# Fitting a nanobody to dynein light chain

The starting design is a 125-residue nanobody that sits across a helix of a eukaryotic dynein light chain and reaches over to its N-terminal tail. All the structures and binding changes described here are a computational model's predictions, not experimental observations.

Target sequence: MSKHHEFNINADMTKEMQEEARNLVIQAFETESLENGVASFVKREFQKKYKGIWHCVVGKNFGSFVTHEMKGYIYMTWGPLSILLWKTVT

Starting nanobody: EVQLVESGGGVVQPGGSLRLSCAASGFTGRVLRSYWYRQAAGIERELIASIFGDGKTAYVDSVKGRFTISRDNSENTMYLQMNSLRAEDTGLYYCAKLIVYFDEDGVPPALTDYWGQGTLVTVSS

This is the structural model for those sequences.
């Protein structure tokens, strides 16, 4: 038996950055058992590559509304999981 | 075609032990996580043990210290060692795998959960 899960993305971010964010989530899933571990991994790796101050929230059922820099916002869903990643000033 | 086949279920007395096996075949993607679930009659499936790609493990509280998930070096077979079994452990036990398939660059990766048919564990009724 099997069930397919699609990535759904709503973003203000380049396609290259969206692909990287998605790939980092996949990498985090392989090694991180807790949602805050996934969030920490994605934030750290994204901040290394793209500079700026990035923030990440991972969970199953949350609302969000954030102020973010241009080209610095992505909201992803993947199965039951939601991932928010966004950039702020400094 | 991906197939997961559980074996090792049976009838055992309280306090006894069983070792379940999950043989996997037919996949070409990358296994991100592997799991054991159980389902008692009239209840939804419960995730009880996980093993991650790096070998880390996680358990629900009700089985910690009694159950151990492991896998062989090939990662084609995984196990659930069940010790100190209790009546409430009775149920149908499923193995599952979360597998990602990468396509060309720019194409979203395909993520699929697979489950076996289950193996029945009965602790003295």
């Amino acid at each position: 038996m099997s069930k397919h899960h699609e990535f759904n993305i709503n973003a203000d971010m380049t396609k290259e950055m969206q692909e990287e964010a998605r790939n980092l989530v996949i990498q985090a899933f392989e090694t991180e058992s807790l949602e805050n571990g996934v969030a920490s991994f994605v934030k750290r790796e994204f901040q290394k590559k793209y500079k700026g101050i990035w923030h990440c929230v991972v969970g199953k059922n949350f609302g969000s509304f954030v102020t973010h820099e241009m080209k610095g916002y992505i909201y992803m869903t993947w199965g039951p999981l939601s991932i928010l990643l966004w950039k702020t000033v400094t | 075609e991906v197939q997961l086949v559980e074996s090792g279920g049976g009838v055992v007395q309280p306090g006894g032990s069983l070792r379940l096996s999950c043989a996997a075949s037919g996949f070409t993607g990358r296994v991100l996580r592997s799991y054991w679930y159980r389902q008692a009659a009239g209840i939804e499936r419960e995730l009880i043990a996980s093993i991650f790609g790096d070998g880390k493990t996680a358990y629900v509280d009700s089985v910690k210290g009694r159950f151990t998930i492991s896998r062989d070096n090939s990662e084609n077979t995984m196990y659930l060692q069940m010790n100190s079994l209790r009546a409430e452990d009775t149920g149908l036990y499923y193995c599952a795998k979360l597998i990602v398939y990468f396509d060309e660059d720019g194409v979203p990766p395909a993520l699929t959960d697979y489950w076996g048919q289950g193996t029945l564990v009965t602790v003295s009724s």

Numbering runs sequentially along each chain, without an antibody scheme, and residues belong to the nanobody unless I assign them to the target.

CDR1 and CDR2 gather around the end of the helix. R30 forms a salt bridge with target E30, R33 hydrogen-bonds to the backbone of target F29 and E32, and F52 lies against target E30 and S33. Farther along the helix, L32, V100, F102 and P109 surround target I26. The end of CDR3 follows the tail, with L111 and D113 making main-chain hydrogen bonds to target H5 and K3, respectively, while the L111 side chain rests on target W78.

Each mutant is built on the best design so far, the reference, and compared with it. Its mutations carry forward only if it becomes the new reference.

## CDR3 and the flank of the helix

The interaction made by the F52Y, D54K, L111I mutant is predicted to lose strength against the starting design. It adds a hydroxyl to the ring beside target E30 and S33, reverses a charge next to target T31, and puts a β-branched residue where leucine meets target H5 and W78. The model cannot place this mutant reliably, so there are no new contacts to tell us which change matters.

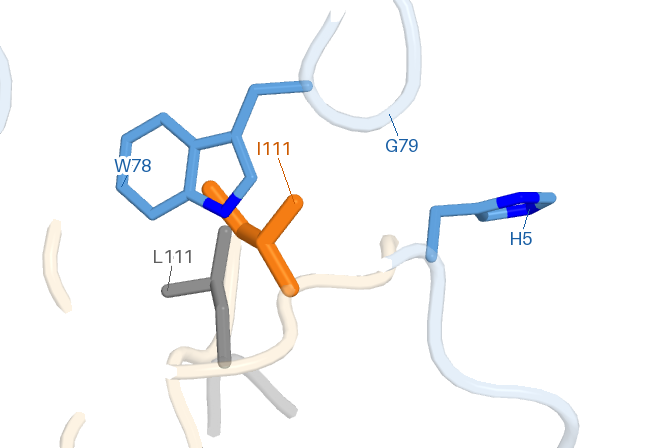
L111I beside target H5, W78 and G79, with the old side chain in gray, the new one in orange and target residues in blue. In every panel, a dashed line is a polar contact in that particular model; the text counts only contacts that most of the models share.

Against the target, the F102V, P108D, L111H form performs worse than the reference in the model. F102 had leaned on target I26, P108 had grazed target R22, and L111 had covered target W78. Reducing the nonpolar surface here is plausibly costly, but the mutant's placement is too uncertain to confirm that.

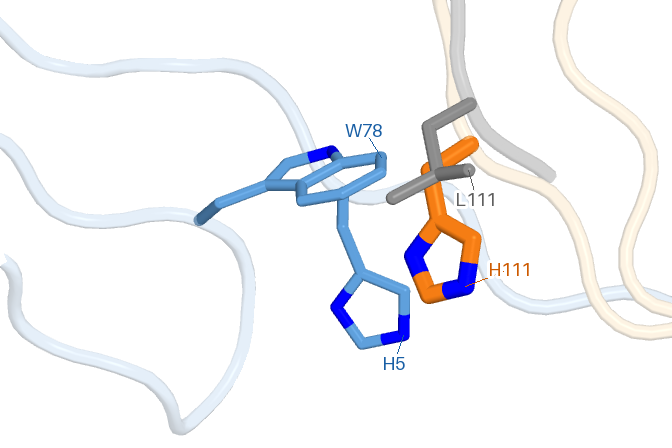
L111H with target H5 and W78.

With E104D, the binder is predicted to outperform the reference, which it now replaces. Neither glutamate nor the shorter aspartate keeps a lasting contact with the target. The gains appear elsewhere: L32 and L111 reach target F29, and F52 reaches target E32. An indirect effect on the shape of CDR3 is possible, though nothing at position 104 itself explains the result.

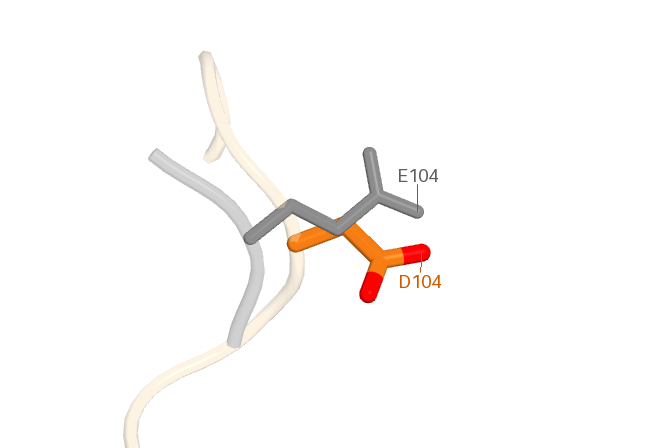
E104D, with no target residue near enough to draw.

The F102A, T112Y, D113Q mutant looks, computationally, like a worse binder than the reference. There, T112 and D113 hydrogen-bond to target H4 and H5, respectively, while F102 only brushes target I26. A bulky tyrosine and a longer, neutral glutamine may suit those histidines less well, but no dependable structure emerges to check this against.

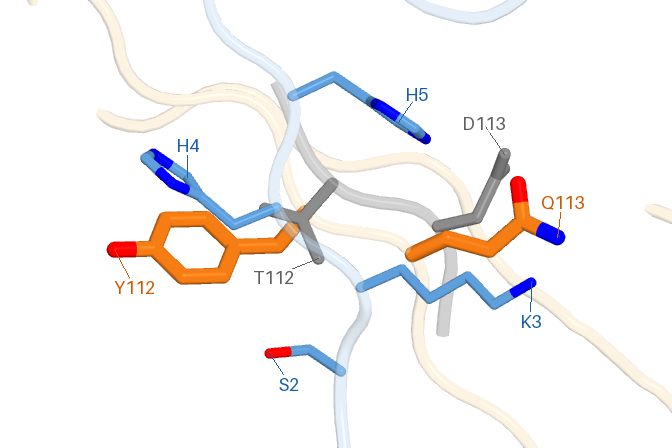
D113Q and T112Y alongside target S2, K3, H4 and H5.

After A110L, the predicted affinity is lower. Alanine makes only glancing contact with target H4, and the model settles on no trustworthy arrangement for leucine, so the cause remains open.

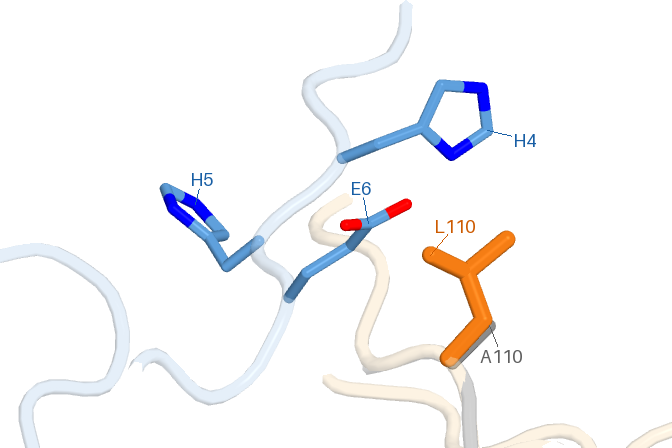
A110L near target H4, H5 and E6.

The modelled interaction of the V107I, A110L mutant also weakens relative to the reference. Leucine now lies against target E6, and position 107, previously free, just reaches target R22. However, L32 and L111 let go of target F29, and V100 leaves target I26. The new peripheral contacts seem a poor exchange for that hydrophobic packing.

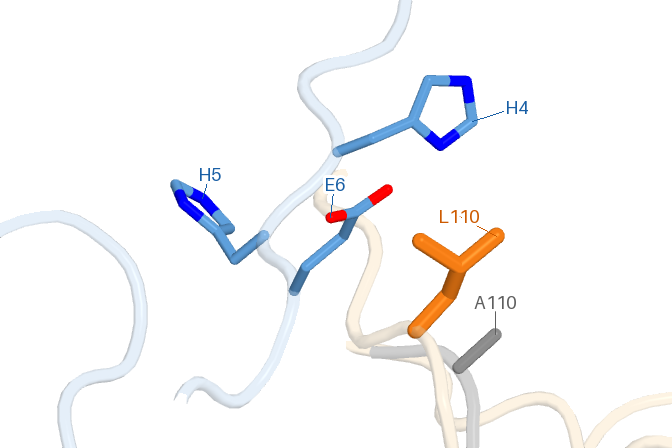
A110L in the double mutant, with target H4, H5 and E6.

## The end of the helix

The R33Q, F52S, D54S form is predicted to perform better against the target, and becomes the reference with E104D retained. Glutamine preserves arginine's hydrogen bonds to the backbone of target F29 and E32. S52 and S54 both bond to the backbone of target E30, replacing the packing of F52 and D54. A helix ends in exposed carbonyls, which small polar residues can approach closely.

The nanobody also moves. S50 bonds to the backbone of target S33, A58 meets target L34, and L98 takes over from L111 on target F29, while L111 and D113 lose their main-chain bonds to the tail. I cannot credit any one of the mutations separately.

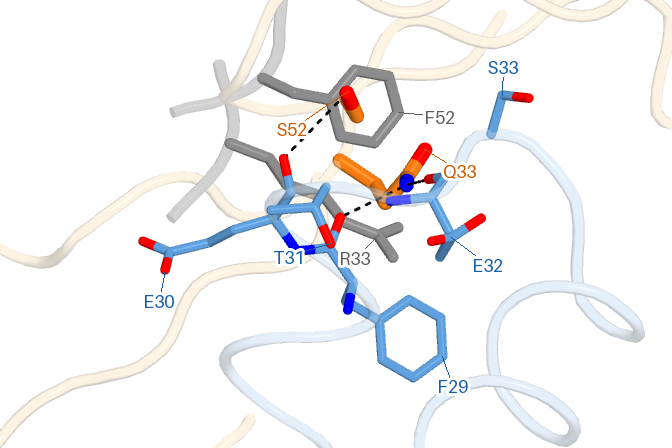
F52S and R33Q around target F29, E30, T31, E32 and S33.

## Between the tail and target W78

With A110L and L111S, the binder underperforms the reference in the calculation. L111 had been nestled against target W78, P80 and L81. Serine keeps contact with target W78 and hydrogen-bonds to it and to the backbone of target H5, but gives up the rest of that patch. L110 only skims target H4, which alanine had rested against. The nanobody shifts and S50 loses its bond to target S33, so the cost may be spread across the interface.

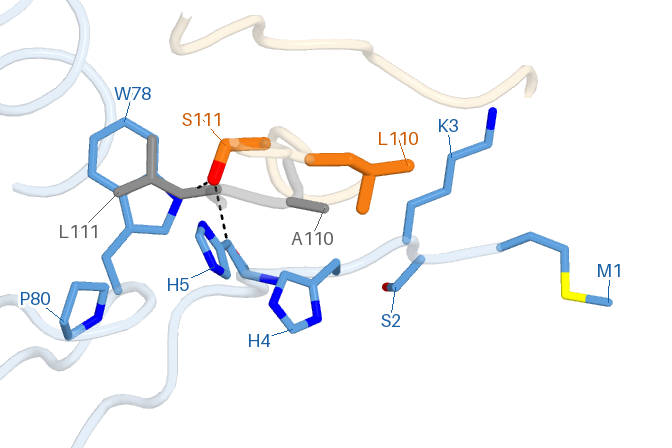
L111S and A110L with target residues M1 to H5, W78 and P80.

The P109V, L111S mutant looks like a far worse binder than the reference in the model. Position 109 trades contact with target I26 and a backbone hydrogen bond to target W78 for a main-chain bond to target F7. S111 bonds to the backbone of target H5 and G79 but leaves target P80 and L81. My reading is that these hydrogen bonds do not make up for the leucine missing from the hydrophobic patch.

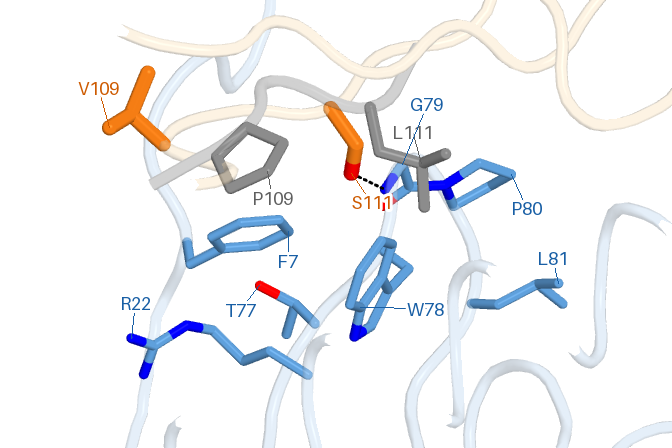
L111S and P109V with target F7, R22 and the stretch from T77 to L81.

After A110L alone, now on the current reference, the computed affinity is again lower. Leucine contacts target H4 just as alanine does, so its extra bulk finds no new partner. At the helix end, S52 and S54 gain bonds to target T31, while Q33 loses its packing against target F29 and S50 its bond to target S33. That distant rearrangement may be the cost.

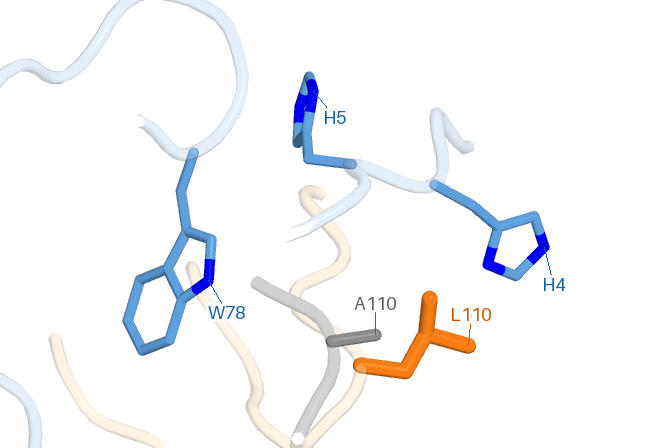
A110L beside target H4, H5 and W78.

## CDR2 and CDR3 across the site

The interaction made by the S52A, A110I mutant gains predicted strength, and this becomes the reference. A52 gives up serine's hydrogen bond to target E30 and sits lightly against target residues F29 to E32. Isoleucine contacts target H5, whereas alanine contacted target H4. Either mutation could supply the gain, but the serine's bond is evidently dispensable in this combination.

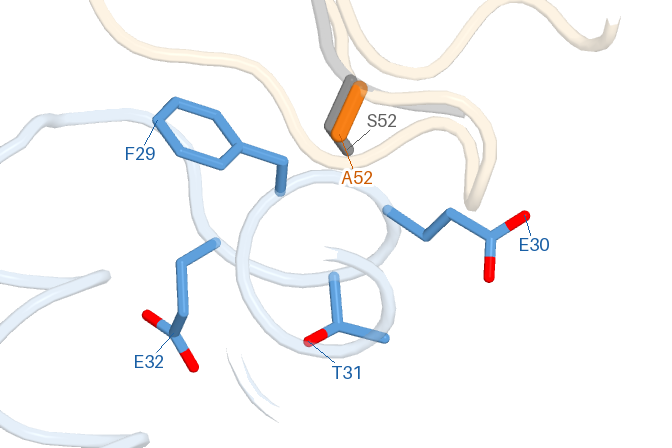
S52A facing target F29, E30, T31 and E32.

Against the target, the V107I, P109V, I110L form is expected to perform worse than the reference. Position 107 stays clear of the target, and L110 touches both target H4 and H5. V109, though, loses proline's packing and backbone hydrogen bond with target W78, and P108 slides from target F7 and R22 to target I26 and W78. The loop appears less well seated.

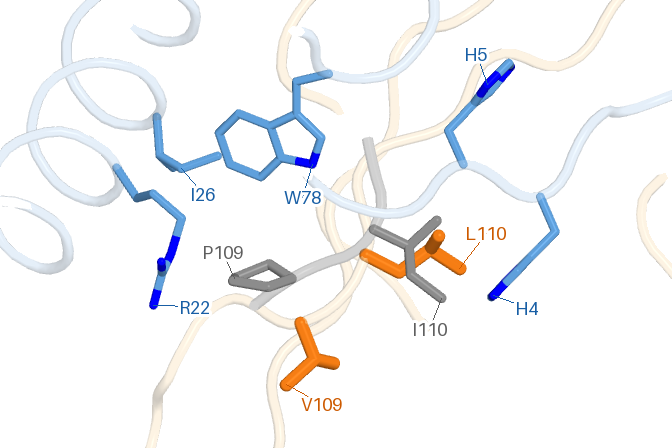
P109V and I110L among target H4, H5, R22, I26 and W78.

Taking I110L by itself, the binder is predicted to underperform the reference. The side chain switches from target H5 to target H4, and Y114 picks up target S2. Since the two residues are isomers, shape is the likely issue: with the loop lying this way, the β-branched one seems to fit better.

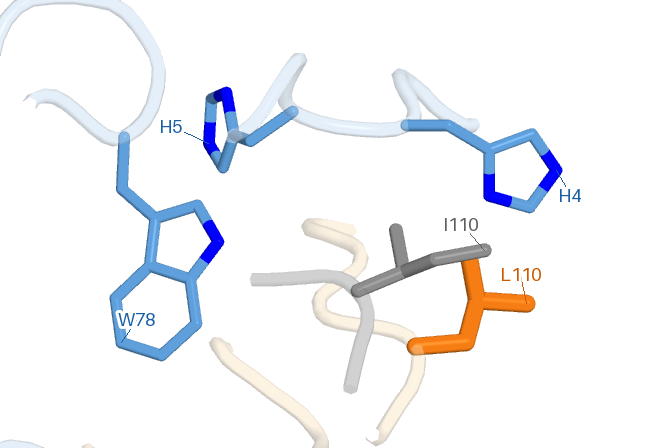
I110L next to target H4, H5 and W78.

The K56R, I110A, T112L mutant comes out of the model as a far worse binder. Arginine keeps lysine's salt bridge to target E32, and L112 sits against target K3 and H4, where threonine had only grazed target K3 and P80. L111 and D113 even regain their main-chain bonds to the tail. But A110 loses target H5, Q33 and L98 lose their packing against target F29, and S54 loses a bond to target E30. Those losses presumably outweigh the gains.

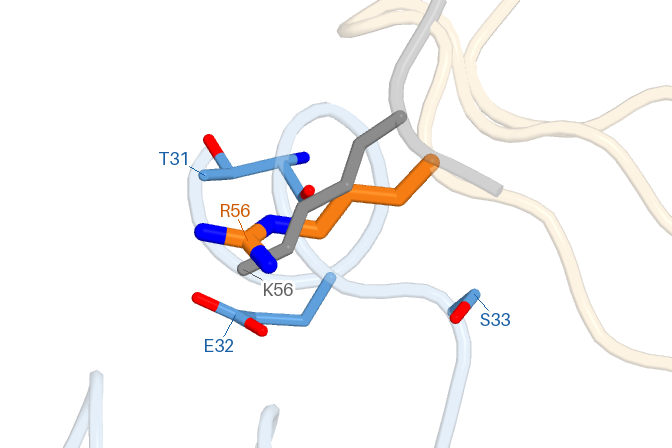
K56R with target T31, E32 and S33.

After A52S and P109V, the predicted affinity is much lower. Serine recovers the bond to the backbone of target E30 that alanine cannot make. Valine replaces proline's hold on target W78 with faint contacts to target F7 and W78, and F102 comes off target I26. The restored bond does not appear to offset a loosened CDR3.

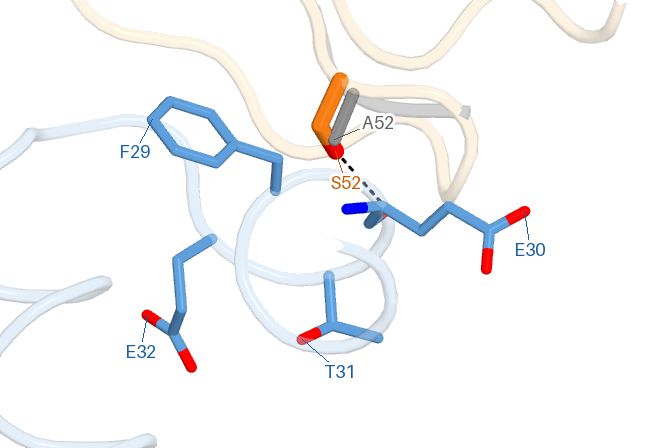
A52S beside target F29, E30, T31 and E32.

With P109V alone, the modelled interaction loses strength against the reference. Valine again lacks the hydrogen bond to target W78 and only brushes target H5, E6 and W78, while P108 displaces F102 on target I26. Proline thus seems to suit this loop arrangement. The drop is smaller than with A52S included, suggesting that alanine is preferable at 52, at least alongside V109.

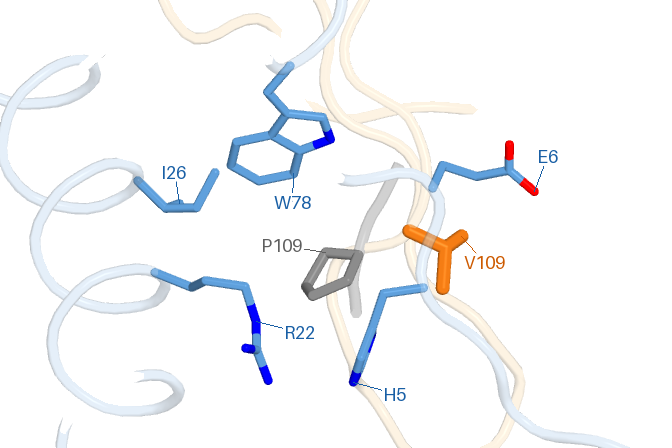
P109V with target H5, E6, R22, I26 and W78.

The A52G, S54L, V100A form is predicted to perform worse than the reference. Glycine, like alanine, makes only light contact, and L54 keeps the main-chain bond to target E30 while exchanging serine's side-chain bond for packing. A100 scarcely reaches target I26, which valine had covered. F102 leaves that residue too, and L111 leaves target L81. Thinner hydrophobic contact is a reasonable explanation, although the mutations are not tested apart.

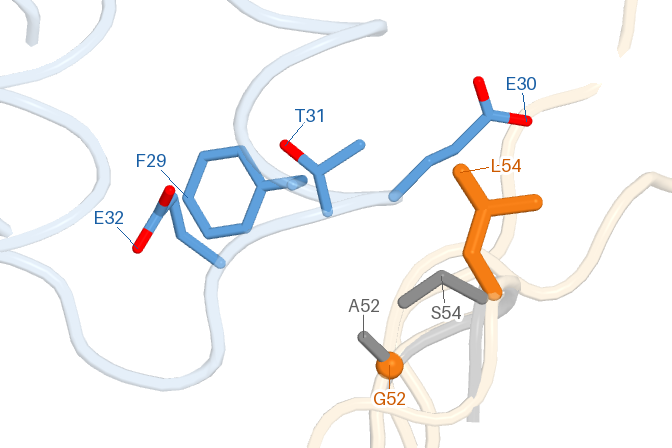
S54L and A52G against target F29, E30, T31 and E32.

## CDR3 along the tail

With P109V, I110L and L111S together, the binder is predicted to outperform the reference by a wide margin, and all three are kept. The nanobody shifts, and the loop residues exchange jobs. L110 moves onto target W78 and L81, previously covered by L111, and makes a main-chain bond to target H5. V109 leaves proline's place at target W78 to lie against target H4 and H5, much as I110 had lain against the latter. S111 merely grazes target K3 and H4, while L32 and V100 close in on target W78.

P109V and I110L each lower predicted binding alone, and L111S fared poorly with either V109 or L110 on an earlier reference. I infer that the combination lets the loop slip by one residue, again presenting a β-branched side chain to the histidines and a leucine to the hydrophobic patch.

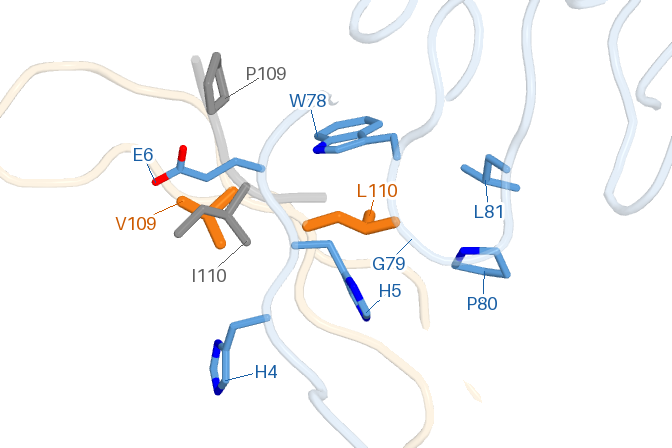
I110L and P109V with target H4, H5, E6 and the stretch from W78 to L81.

## What this target wants

This last mutant is the best design overall, with far better predicted binding than the start and a confidently modelled interface. Relative to the start, it carries R33Q, F52A, D54S, E104D, P109V, A110L and L111S.

Final nanobody: EVQLVESGGGVVQPGGSLRLSCAASGFTGRVLQSYWYRQAAGIERELIASIAGSGKTAYVDSVKGRFTISRDNSENTMYLQMNSLRAEDTGLYYCAKLIVYFDDDGVPVLSTDYWGQGTLVTVSS

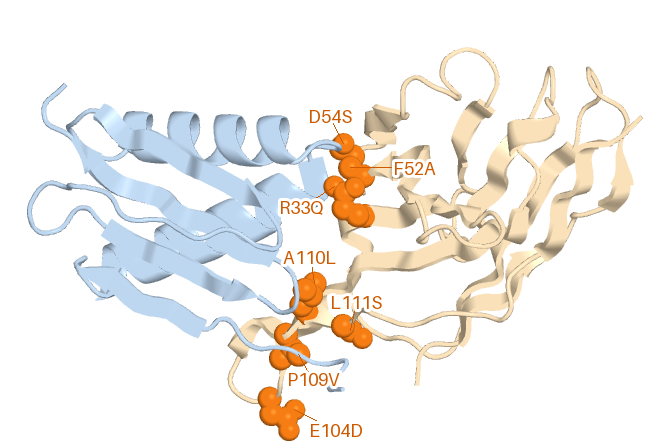
The whole final complex, with the target in pale blue, the binder in pale orange and side chains that differ from the start as orange spheres.

At the helix end, the predictions favor hydrogen bonds to the target's backbone, supplied by Q33, S50, G53 and S54, with a small residue at 52. R30 and K56 add positive charges opposite target E30 and E32. Away from the contact surface, aspartate is preferred to glutamate at 104, for reasons the structures leave unclear.

On the hydrophobic patch, they favor a leucine against target W78 and L81, best delivered from position 110. Nonpolar L32 and V100 support it, and P108 covers target F7 and I26. Along the tail, the favored arrangement has V109 against the target's histidines and main-chain bonds from L110 and T112 to target H5 and K3.

The predictions argue against making position 111 polar unless another leucine takes its place on the patch, and against trading hydrophobic coverage for extra hydrogen bonds. Positions 109 to 111 are best chosen as a unit, since mutations that weaken predicted binding singly can belong to the most favorable combination.